# Substitutions in a minibinder against CCR4-NOT subunit 9

Our target is CCR4-NOT transcription complex subunit 9, from Mesangiospermae.

Target sequence: MQVDDHEVIAYLLSTEIIPLCLRTMDLGSEISKTVSTFIVQKIILDDAGLKYICATRERFFALANVLAQMLEGLVEQPSPRLLKHIIRCYLRLTDNPSACHALRTHLPTVLRDGTFNDFLEKDLTTRLWLHQMLHNIAMANSGGGAPHTGLNRIMGM

Starting minibinder: MSKLEKIKEILSTDQNKLTEKQLLKEIEEVRNSPEGKRKYKNEDEITEGALEGIWRKILKLAQ

Here is the predicted structure of the unmutated complex.
């Protein structure tokens, strides 16, 4: 059990680590983007991190916009590792019903139109995460699909 | 320099070469570790292990 990690993540959320990661994801080298995206991924995998990011529209779109910007860059300069961790972040965001609903319109079309098919054929794990993410978004769009128990009542899904 | 300031430097855009050096160092640590030799069989897996290592170091610095 990683109880110590959860307490440390709560501390990290009280600092400016998330804004720093977002700035590095926006302006950094490919390596710096990959490291900072991975750190954000680890933080939002904790429920407190997801809650923090999804607590306001401003915080959610600060992350979602930089993820989308990085994806656009991958069309011209591919990075399979960065793509993997971007998709992991999007998948985690779909665990929040409001964020999942927002992704119906905000998710970049390059994740739906086959742009990255060559990379996804070579990486079964990332392909499965993308499919699960798209499934979660589709269930939110149908308004009554497989329930994410408890969250349907909160989010009016 | 405070522990939090050390974490911030890892993530600074002005520190791109430092971030690259830190990742390369972590890759070598993972490759040479007994667990890494047993657990990771290719360079992709070693690099993912190095990302985990950087995360564990951030957790330790914050504690």
């Amino acid at each position: 059990m990683q109880v110590d990690d959860h307490e440390v993540i709560a501390y990290l959320l009280s600092t400016e680590i998330i804004p720093l990661c977002l700035r590095t994801m926006d302006l950094g080298s490919e390596i710096s983007k990959t490291v900072s995206t991975f750190i954000v991924q680890k933080i939002i995998l904790d429920d407190a991190g997801l809650k923090y990011i999804c607590a306001t529209r401003e915080r959610f779109f600060a992350l979602a916009n930089v993820l989308a910007q990085m994806l656009e860059g991958l069309v011209e300069q591919p990075s399979p590792r960065l793509l993997k961790h971007i998709i992991r972040c999007y998948l985690r965001l779909t665990d929040n019903p409001s964020a999942c609903h927002a992704l119906r319109t905000h998710l970049p079309t390059v994740l739906r139109d086959g742009t990255f098919n060559d990379f996804l054929e070579k990486d079964l794990t990332t392909r499965l995460w993308l499919h699960q993410m798209l499934h979660n978004i589709a269930m939110a769009n149908s308004g009554g699909g497989a329930p994410h128990t408890g969250l349907n009542r909160i989010m009016g899904m | 320099m405070s522990k939090l300031e050390k974490i911030k430097e890892i993530l600074s855009t002005d520190q791109n070469k430092l971030t690259e050096k830190q990742l390369l160092k972590e890759i070598e640590e993972v490759r040479n570790s007994p667990e890494g030799k047993r657990k990771y069989k290719n360079e992709d897996e070693i690099t993912e292990g190095a990302l985990e290592g950087i995360w564990r170091k951030i957790l330790k610095l914050a504690q």

Every structure and binding effect we discuss is computed rather than measured.

## T47I

Basically, T47I leaves predicted binding about where it was. Thr47, on the binder's fourth helix, rests against the target's Arg81, and isoleucine does the same, so the hydroxyl seems dispensable. Binder Leu23 also picks up a contact with target Val35. The starting design remains the current lead.

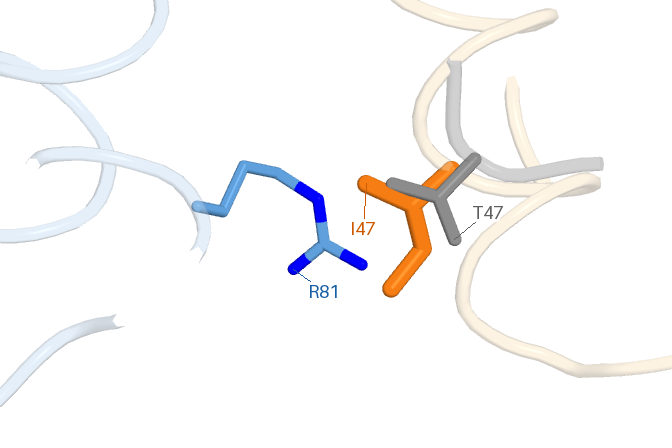
T47I beside target Arg81, with the old side chain in gray, the new one in orange and the target in blue. Throughout, dashed lines are the polar contacts of just the one model drawn; the description keeps to bonds found in a majority of the models.

## L11H

The predicted effect of L11H on binding is unfavorable. In the binder's first helix, Leu11 lies against target Ile17 and makes a backbone hydrogen bond with target Thr24. Histidine only grazes target Leu20, and binder Lys8 loses its contacts, including a salt bridge to target Glu16. A polar ring probably suits this greasy patch poorly, and we keep leucine.

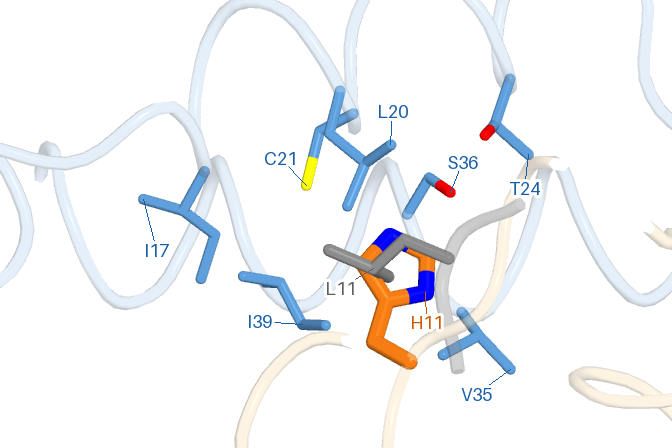
L11H among target residues including Ile17, Leu20 and Thr24.

## L24R

For L24R, the model expects binding to rise. Leu24, in the binder's second helix, has no consistent partner on the target, and arginine merely brushes target Ile31, so the contacts don't explain the gain. This mutant becomes the current lead.

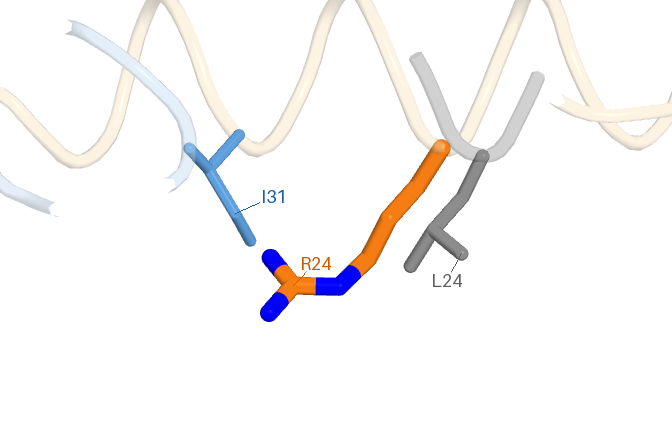
L24R shown with target Ile31.

## L51F

With L51F, the computation gives weaker binding. Leu51, on the binder's fourth helix, sits against target Val35 and Phe38. Phenylalanine keeps both and also reaches the target's Thr34, Arg81 and His85. Touching more residues evidently need not mean fitting better, though the contacts don't show where the cost lies. We stay with L24R alone.

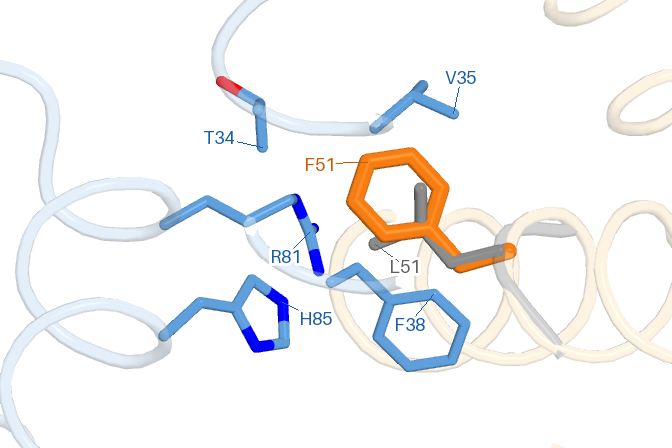
L51F with target Thr34, Val35, Phe38, Arg81 and His85.

## L4E

Basically, L4E pushes predicted binding neither up nor down. Leu4, early in the binder's first helix, touches target Thr15. Glutamate keeps that contact and adds backbone-mediated hydrogen bonds with target Tyr11 and Glu16, but it also brings its negative charge close to that of Glu16. The effects may cancel, and the current lead stands.

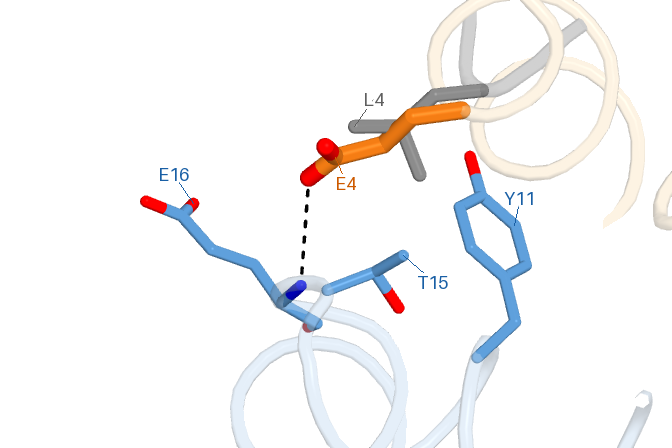
L4E near target Tyr11, Thr15 and Glu16.

## E20L

The prediction rates E20L as strongly unfavorable for binding. Glu20, in the binder's second helix, hydrogen-bonds to target Ser29 and leans on target Ile31. Leucine preserves the nonpolar contact, but its side chain cannot make the hydrogen bond, a likely reason for the drop. Binder Glu48 also loses its hydrogen bond to target His85. We keep glutamate.

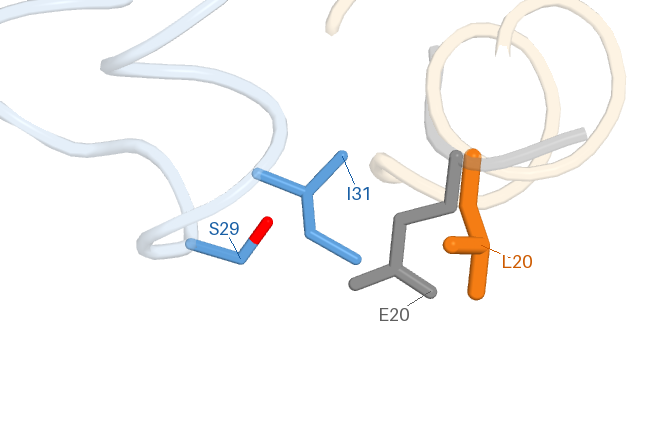
E20L beside target Ser29 and Ile31.

## E20F

For E20F, the model expects binding to fall sharply. It cannot place this mutant reliably on the target, so we have no new contacts to read. Like leucine, phenylalanine cannot replace glutamate's hydrogen bond to target Ser29, which suggests that this position needs a polar group. Glutamate stays.

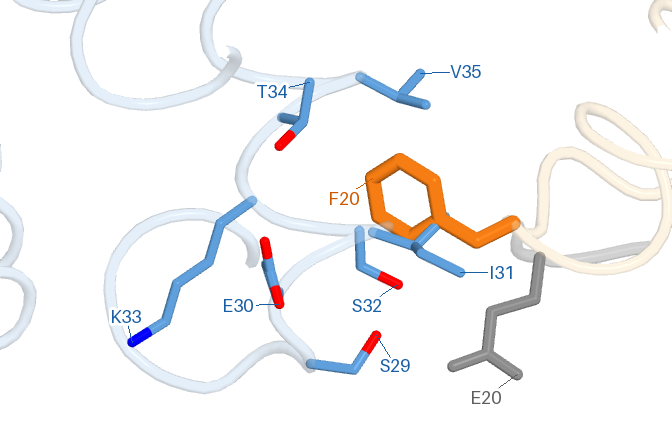
E20F overlaid on the earlier design's pose, with target residues Ser29 through Val35.

## L4K

Computed binding for L4K is essentially unaltered. Lysine touches target Thr15 as leucine does, presumably through its hydrocarbon stem, while binder Thr13 gains a hydrogen bond to target Thr24. Binder position 4 thus seems to tolerate either charge, and we leave it as leucine.

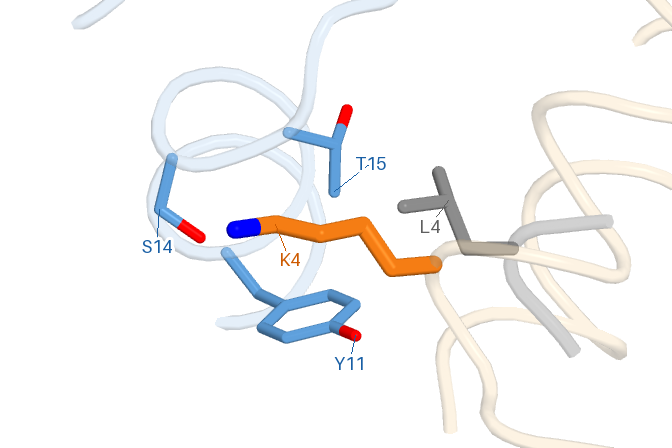
L4K near target Tyr11, Ser14 and Thr15.

## D14V

Basically, D14V pushes predicted binding a long way upward. Asp14, in the binder's first helix, makes no lasting contact with the target. Valine nestles against the target's Leu20, Cys21 and Ile39 and forms a backbone hydrogen bond with its Thr24.

The neighbors change too. Binder Ile10, Leu11 and Gln15 gain contacts with target Leu12, Glu16 and Leu20, respectively, while binder Leu4 leaves target Thr15. Burying a charge is costly, so replacing aspartate plausibly lets this helix settle onto the hydrophobic surface. L24R+D14V is now the current lead.

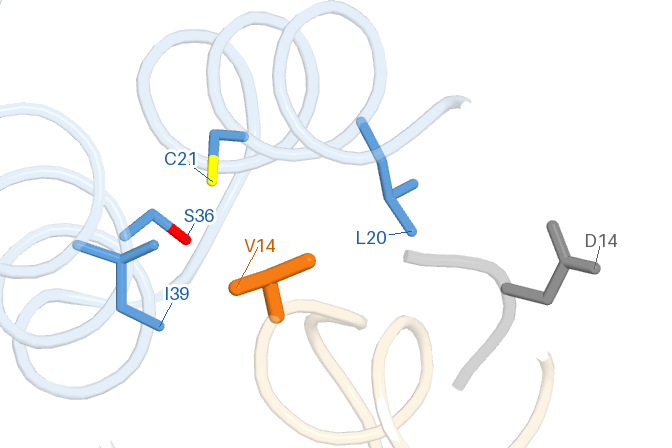
D14V with target Leu20, Cys21, Ser36 and Ile39, the old binder overlaid on the new pose.

## L51F on the L24R+D14V background

The predicted effect of L51F is favorable this time. Where leucine touches target Val35 and Phe38, the ring adds the target's Ile31, Thr34 and Arg81. Compared with the earlier L51F mutant, it gains Ile31 and lacks the His85 contact.

The two backgrounds differ only by D14V, so that substitution may seat the binder in a way that accommodates the ring. A side chain's value can depend on a residue in another helix. We carry L24R+D14V+L51F forward.

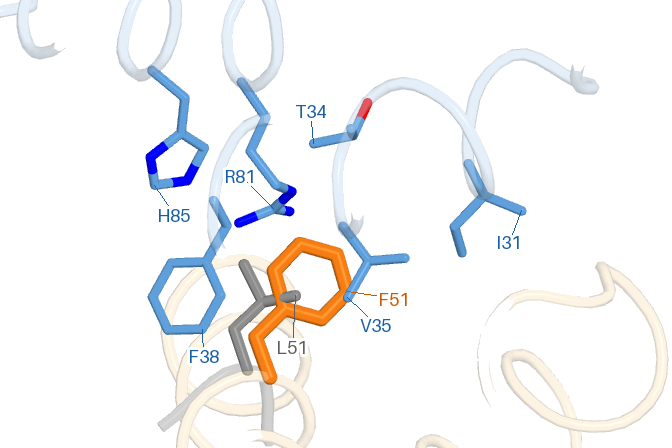
L51F with target Ile31, Thr34, Val35, Phe38, Arg81 and His85.

## L23F

For L23F, the model expects binding to fall. Leu23, in the binder's second helix, fits against target Ile31, Ser32 and Val35. Phenylalanine loses Ser32, and binder Glu20 loses its backbone hydrogen bond to that same serine. The salt bridge from binder Glu48 to target Lys84 goes too. The ring may be too bulky here, so leucine stays.

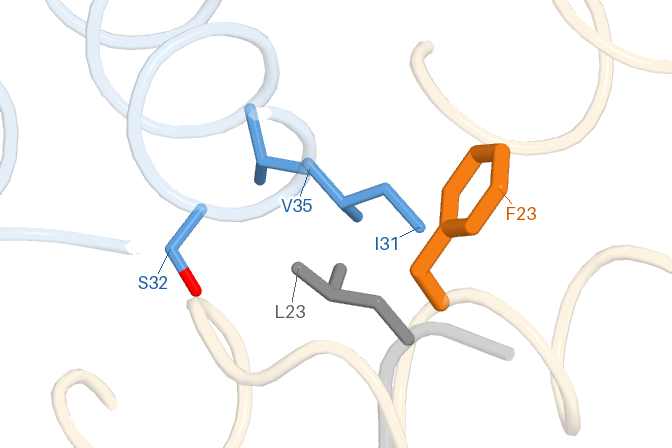
L23F beside target Ile31, Ser32 and Val35.

## E52W

With E52W, computed binding is much the same. Glu52, on the binder's fourth helix, touches target Phe38 and forms a salt bridge with target Lys42. Tryptophan lies against both, perhaps making up in buried surface what it gives up in charge pairing. The current lead is unchanged.

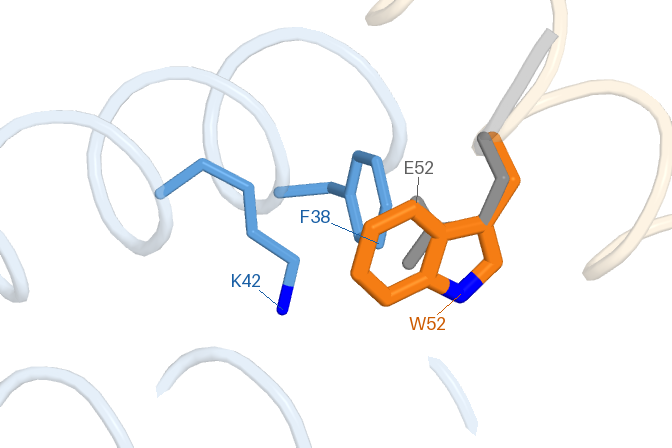
E52W with target Phe38 and Lys42.

## L11V

Basically, L11V takes predicted binding nowhere. Binder Leu11 now touches target Thr15, Glu16 and Ile17, and the shorter valine keeps only Glu16. Elsewhere, binder Arg56 gains a salt bridge to target Asp5. A smaller nonpolar side chain appears sufficient in this background, but we retain leucine.

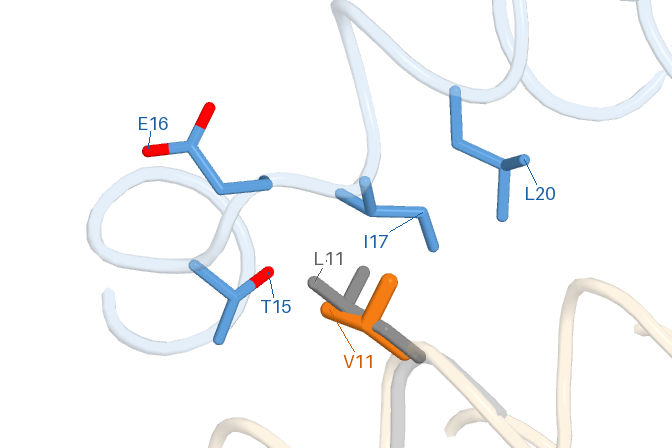
L11V near target Thr15, Glu16, Ile17 and Leu20.

## L59I

The prediction rates L59I as neutral for binding. Late in the binder's fourth helix, leucine and isoleucine both rest on target Val8. They match in size and are similarly greasy, and the branching seems to matter little. We don't adopt the substitution.

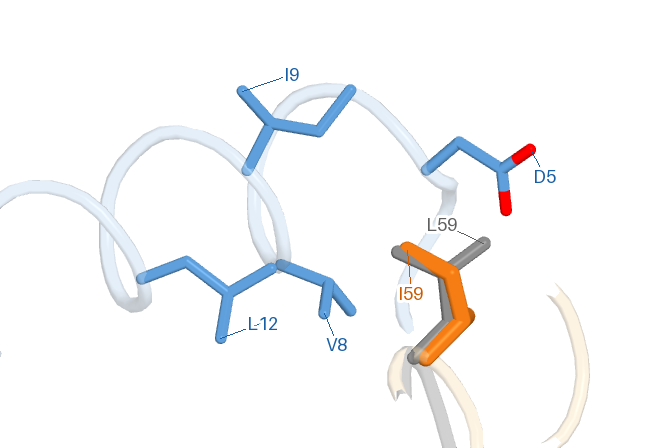
L59I with target Asp5, Val8, Ile9 and Leu12.

## W55A

For W55A, the model expects binding to fall steeply. Trp55, on the binder's fourth helix, spreads across the target's Ile9, Leu12, Phe38, Ile39, Lys42 and Ile43. Alanine reaches only Phe38, and other contacts lapse, including that of binder Ile58 with target Leu12. Removing the indole probably empties a largely hydrophobic pocket and takes away an anchor. Tryptophan stays.

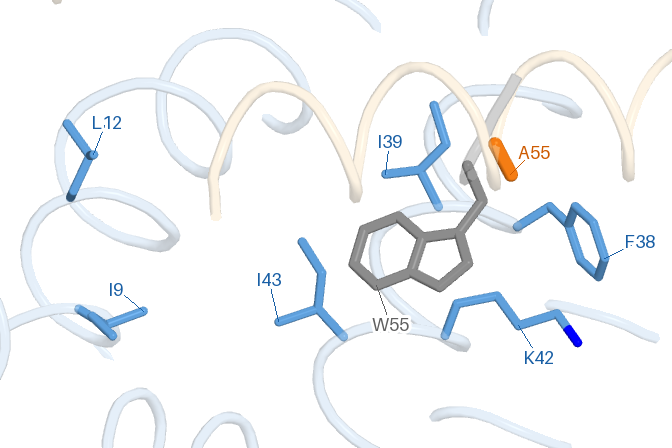
W55A among target Ile9, Leu12, Phe38, Ile39, Lys42 and Ile43.

## Q15E

Computed binding for Q15E is about unchanged. Gln15, in the binder's first helix, touches target Leu20, and the similarly shaped glutamate does too. Its charged tip can presumably stay in water. We continue with the current lead.

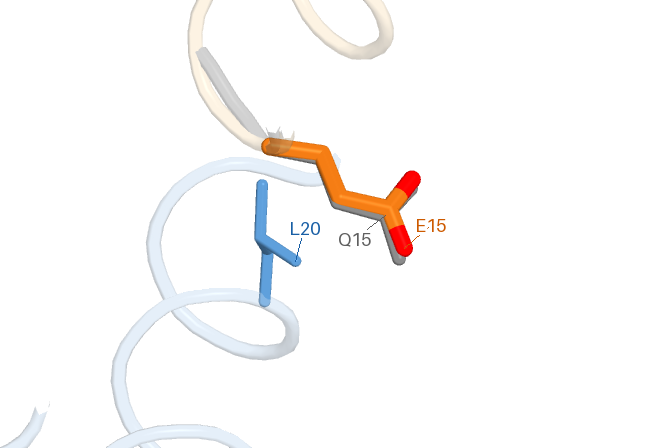
Q15E beside target Leu20.

## I7Q

Basically, I7Q keeps predicted binding level. Ile7, in the binder's first helix, lies against target Thr15. Glutamine holds that contact and adds a hydrogen bond to target Ser14, which may be worth little more than the bonds to water it replaces. We keep isoleucine.

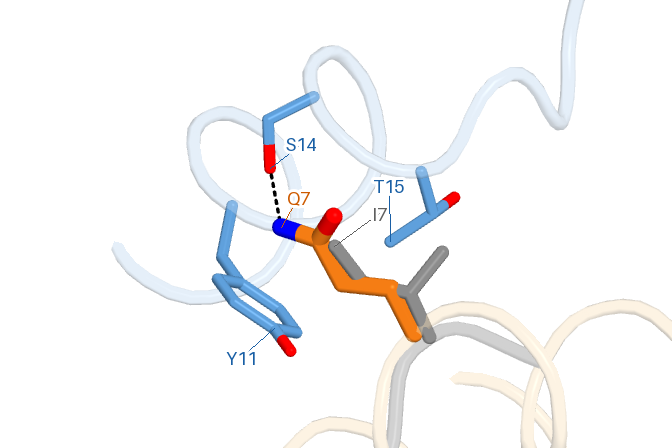
I7Q near target Tyr11, Ser14 and Thr15.

## L59M

The predicted effect of L59M on binding is negligible. Methionine keeps leucine's contact with target Val8 and extends to target Asp5 and Ile9. With leucine, isoleucine and methionine faring alike, this binder position seems undemanding about nonpolar shape. The current lead stands.

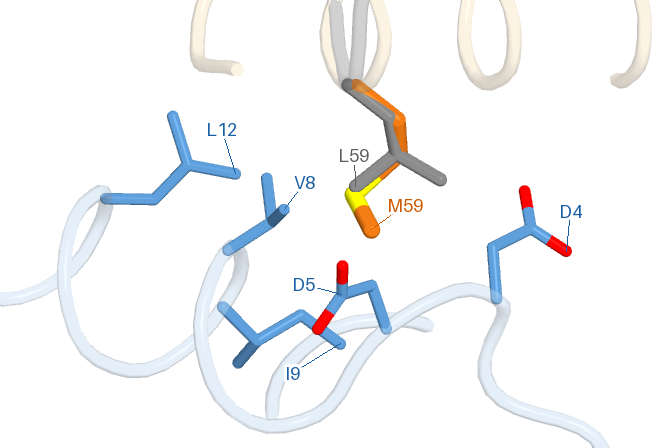
L59M with target Asp4, Asp5, Val8, Ile9 and Leu12.

## Q15I

For Q15I, the model expects binding to fall. Glutamine touches only target Leu20, whereas isoleucine also meets the target's Ile17, Cys21, Thr24 and Ser36. But binder Ile10, Leu11 and Val14 lose contacts with target Tyr11, Glu16 and Ile17, respectively, while residues earlier in the helix gain others. Isoleucine may compete with Val14 for the hydrophobic patch and draw the helix into a poorer position. We keep glutamine.

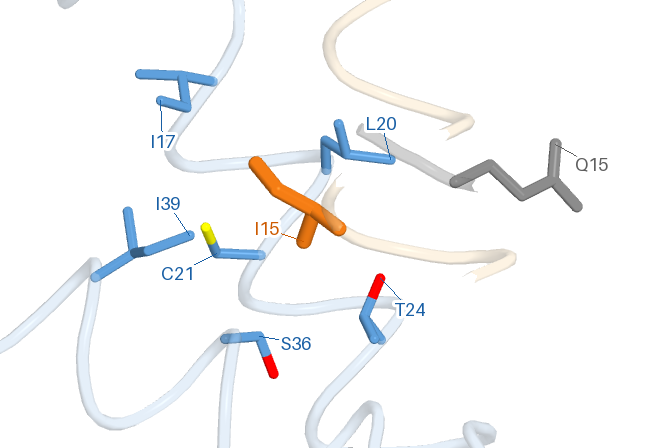
Q15I with target Ile17, Leu20, Cys21, Thr24, Ser36 and Ile39, the old binder overlaid on the new pose.

## L24R+D14V+L51F

Our best design overall is L24R+D14V+L51F. Its interface is modeled with confidence, and its predicted binding is far better than that of the starting design.

Final sequence: MSKLEKIKEILSTVQNKLTEKQLRKEIEEVRNSPEGKRKYKNEDEITEGAFEGIWRKILKLAQ

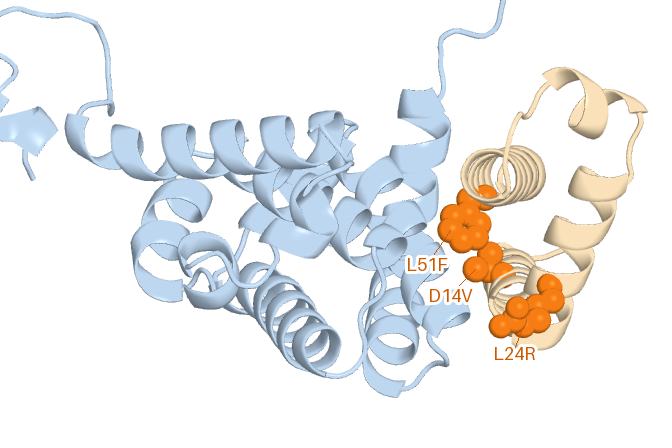
The final complex, with the target in pale blue, the binder in pale orange and the L24R+D14V+L51F side chains as orange spheres.

So what does this target want? The predictions favor a hydrophobic core supplied mainly by the binder's first and fourth helices. They favor tryptophan at binder position 55, against the surface around target Leu12 and Ile39, and a small nonpolar residue such as valine at 14, against target Ile17 and Leu20. Phenylalanine at binder position 51, over target Val35 and Phe38, is favored only with Val14 present.

In the binder's second helix, they favor glutamate at 20, hydrogen-bonded to target Ser29, leucine at 23 and, for reasons that remain unclear, arginine at 24. Binder Asp44 and Glu48 pair with the basic patch of target Arg81 and Lys84, though no mutant tests them directly. Binder positions 4, 7, 47, 52 and 59 tolerate the substitutions tried.

The predictions argue against shrinking the binder's Trp55 to alanine or making its position 20 hydrophobic, and against phenylalanine at 23 or isoleucine at 15. At binder position 11 they accept leucine or valine but disfavor histidine, at least in the starting background. Extra contacts alone are a poor guide, so judge each side chain together with what happens to its neighbors.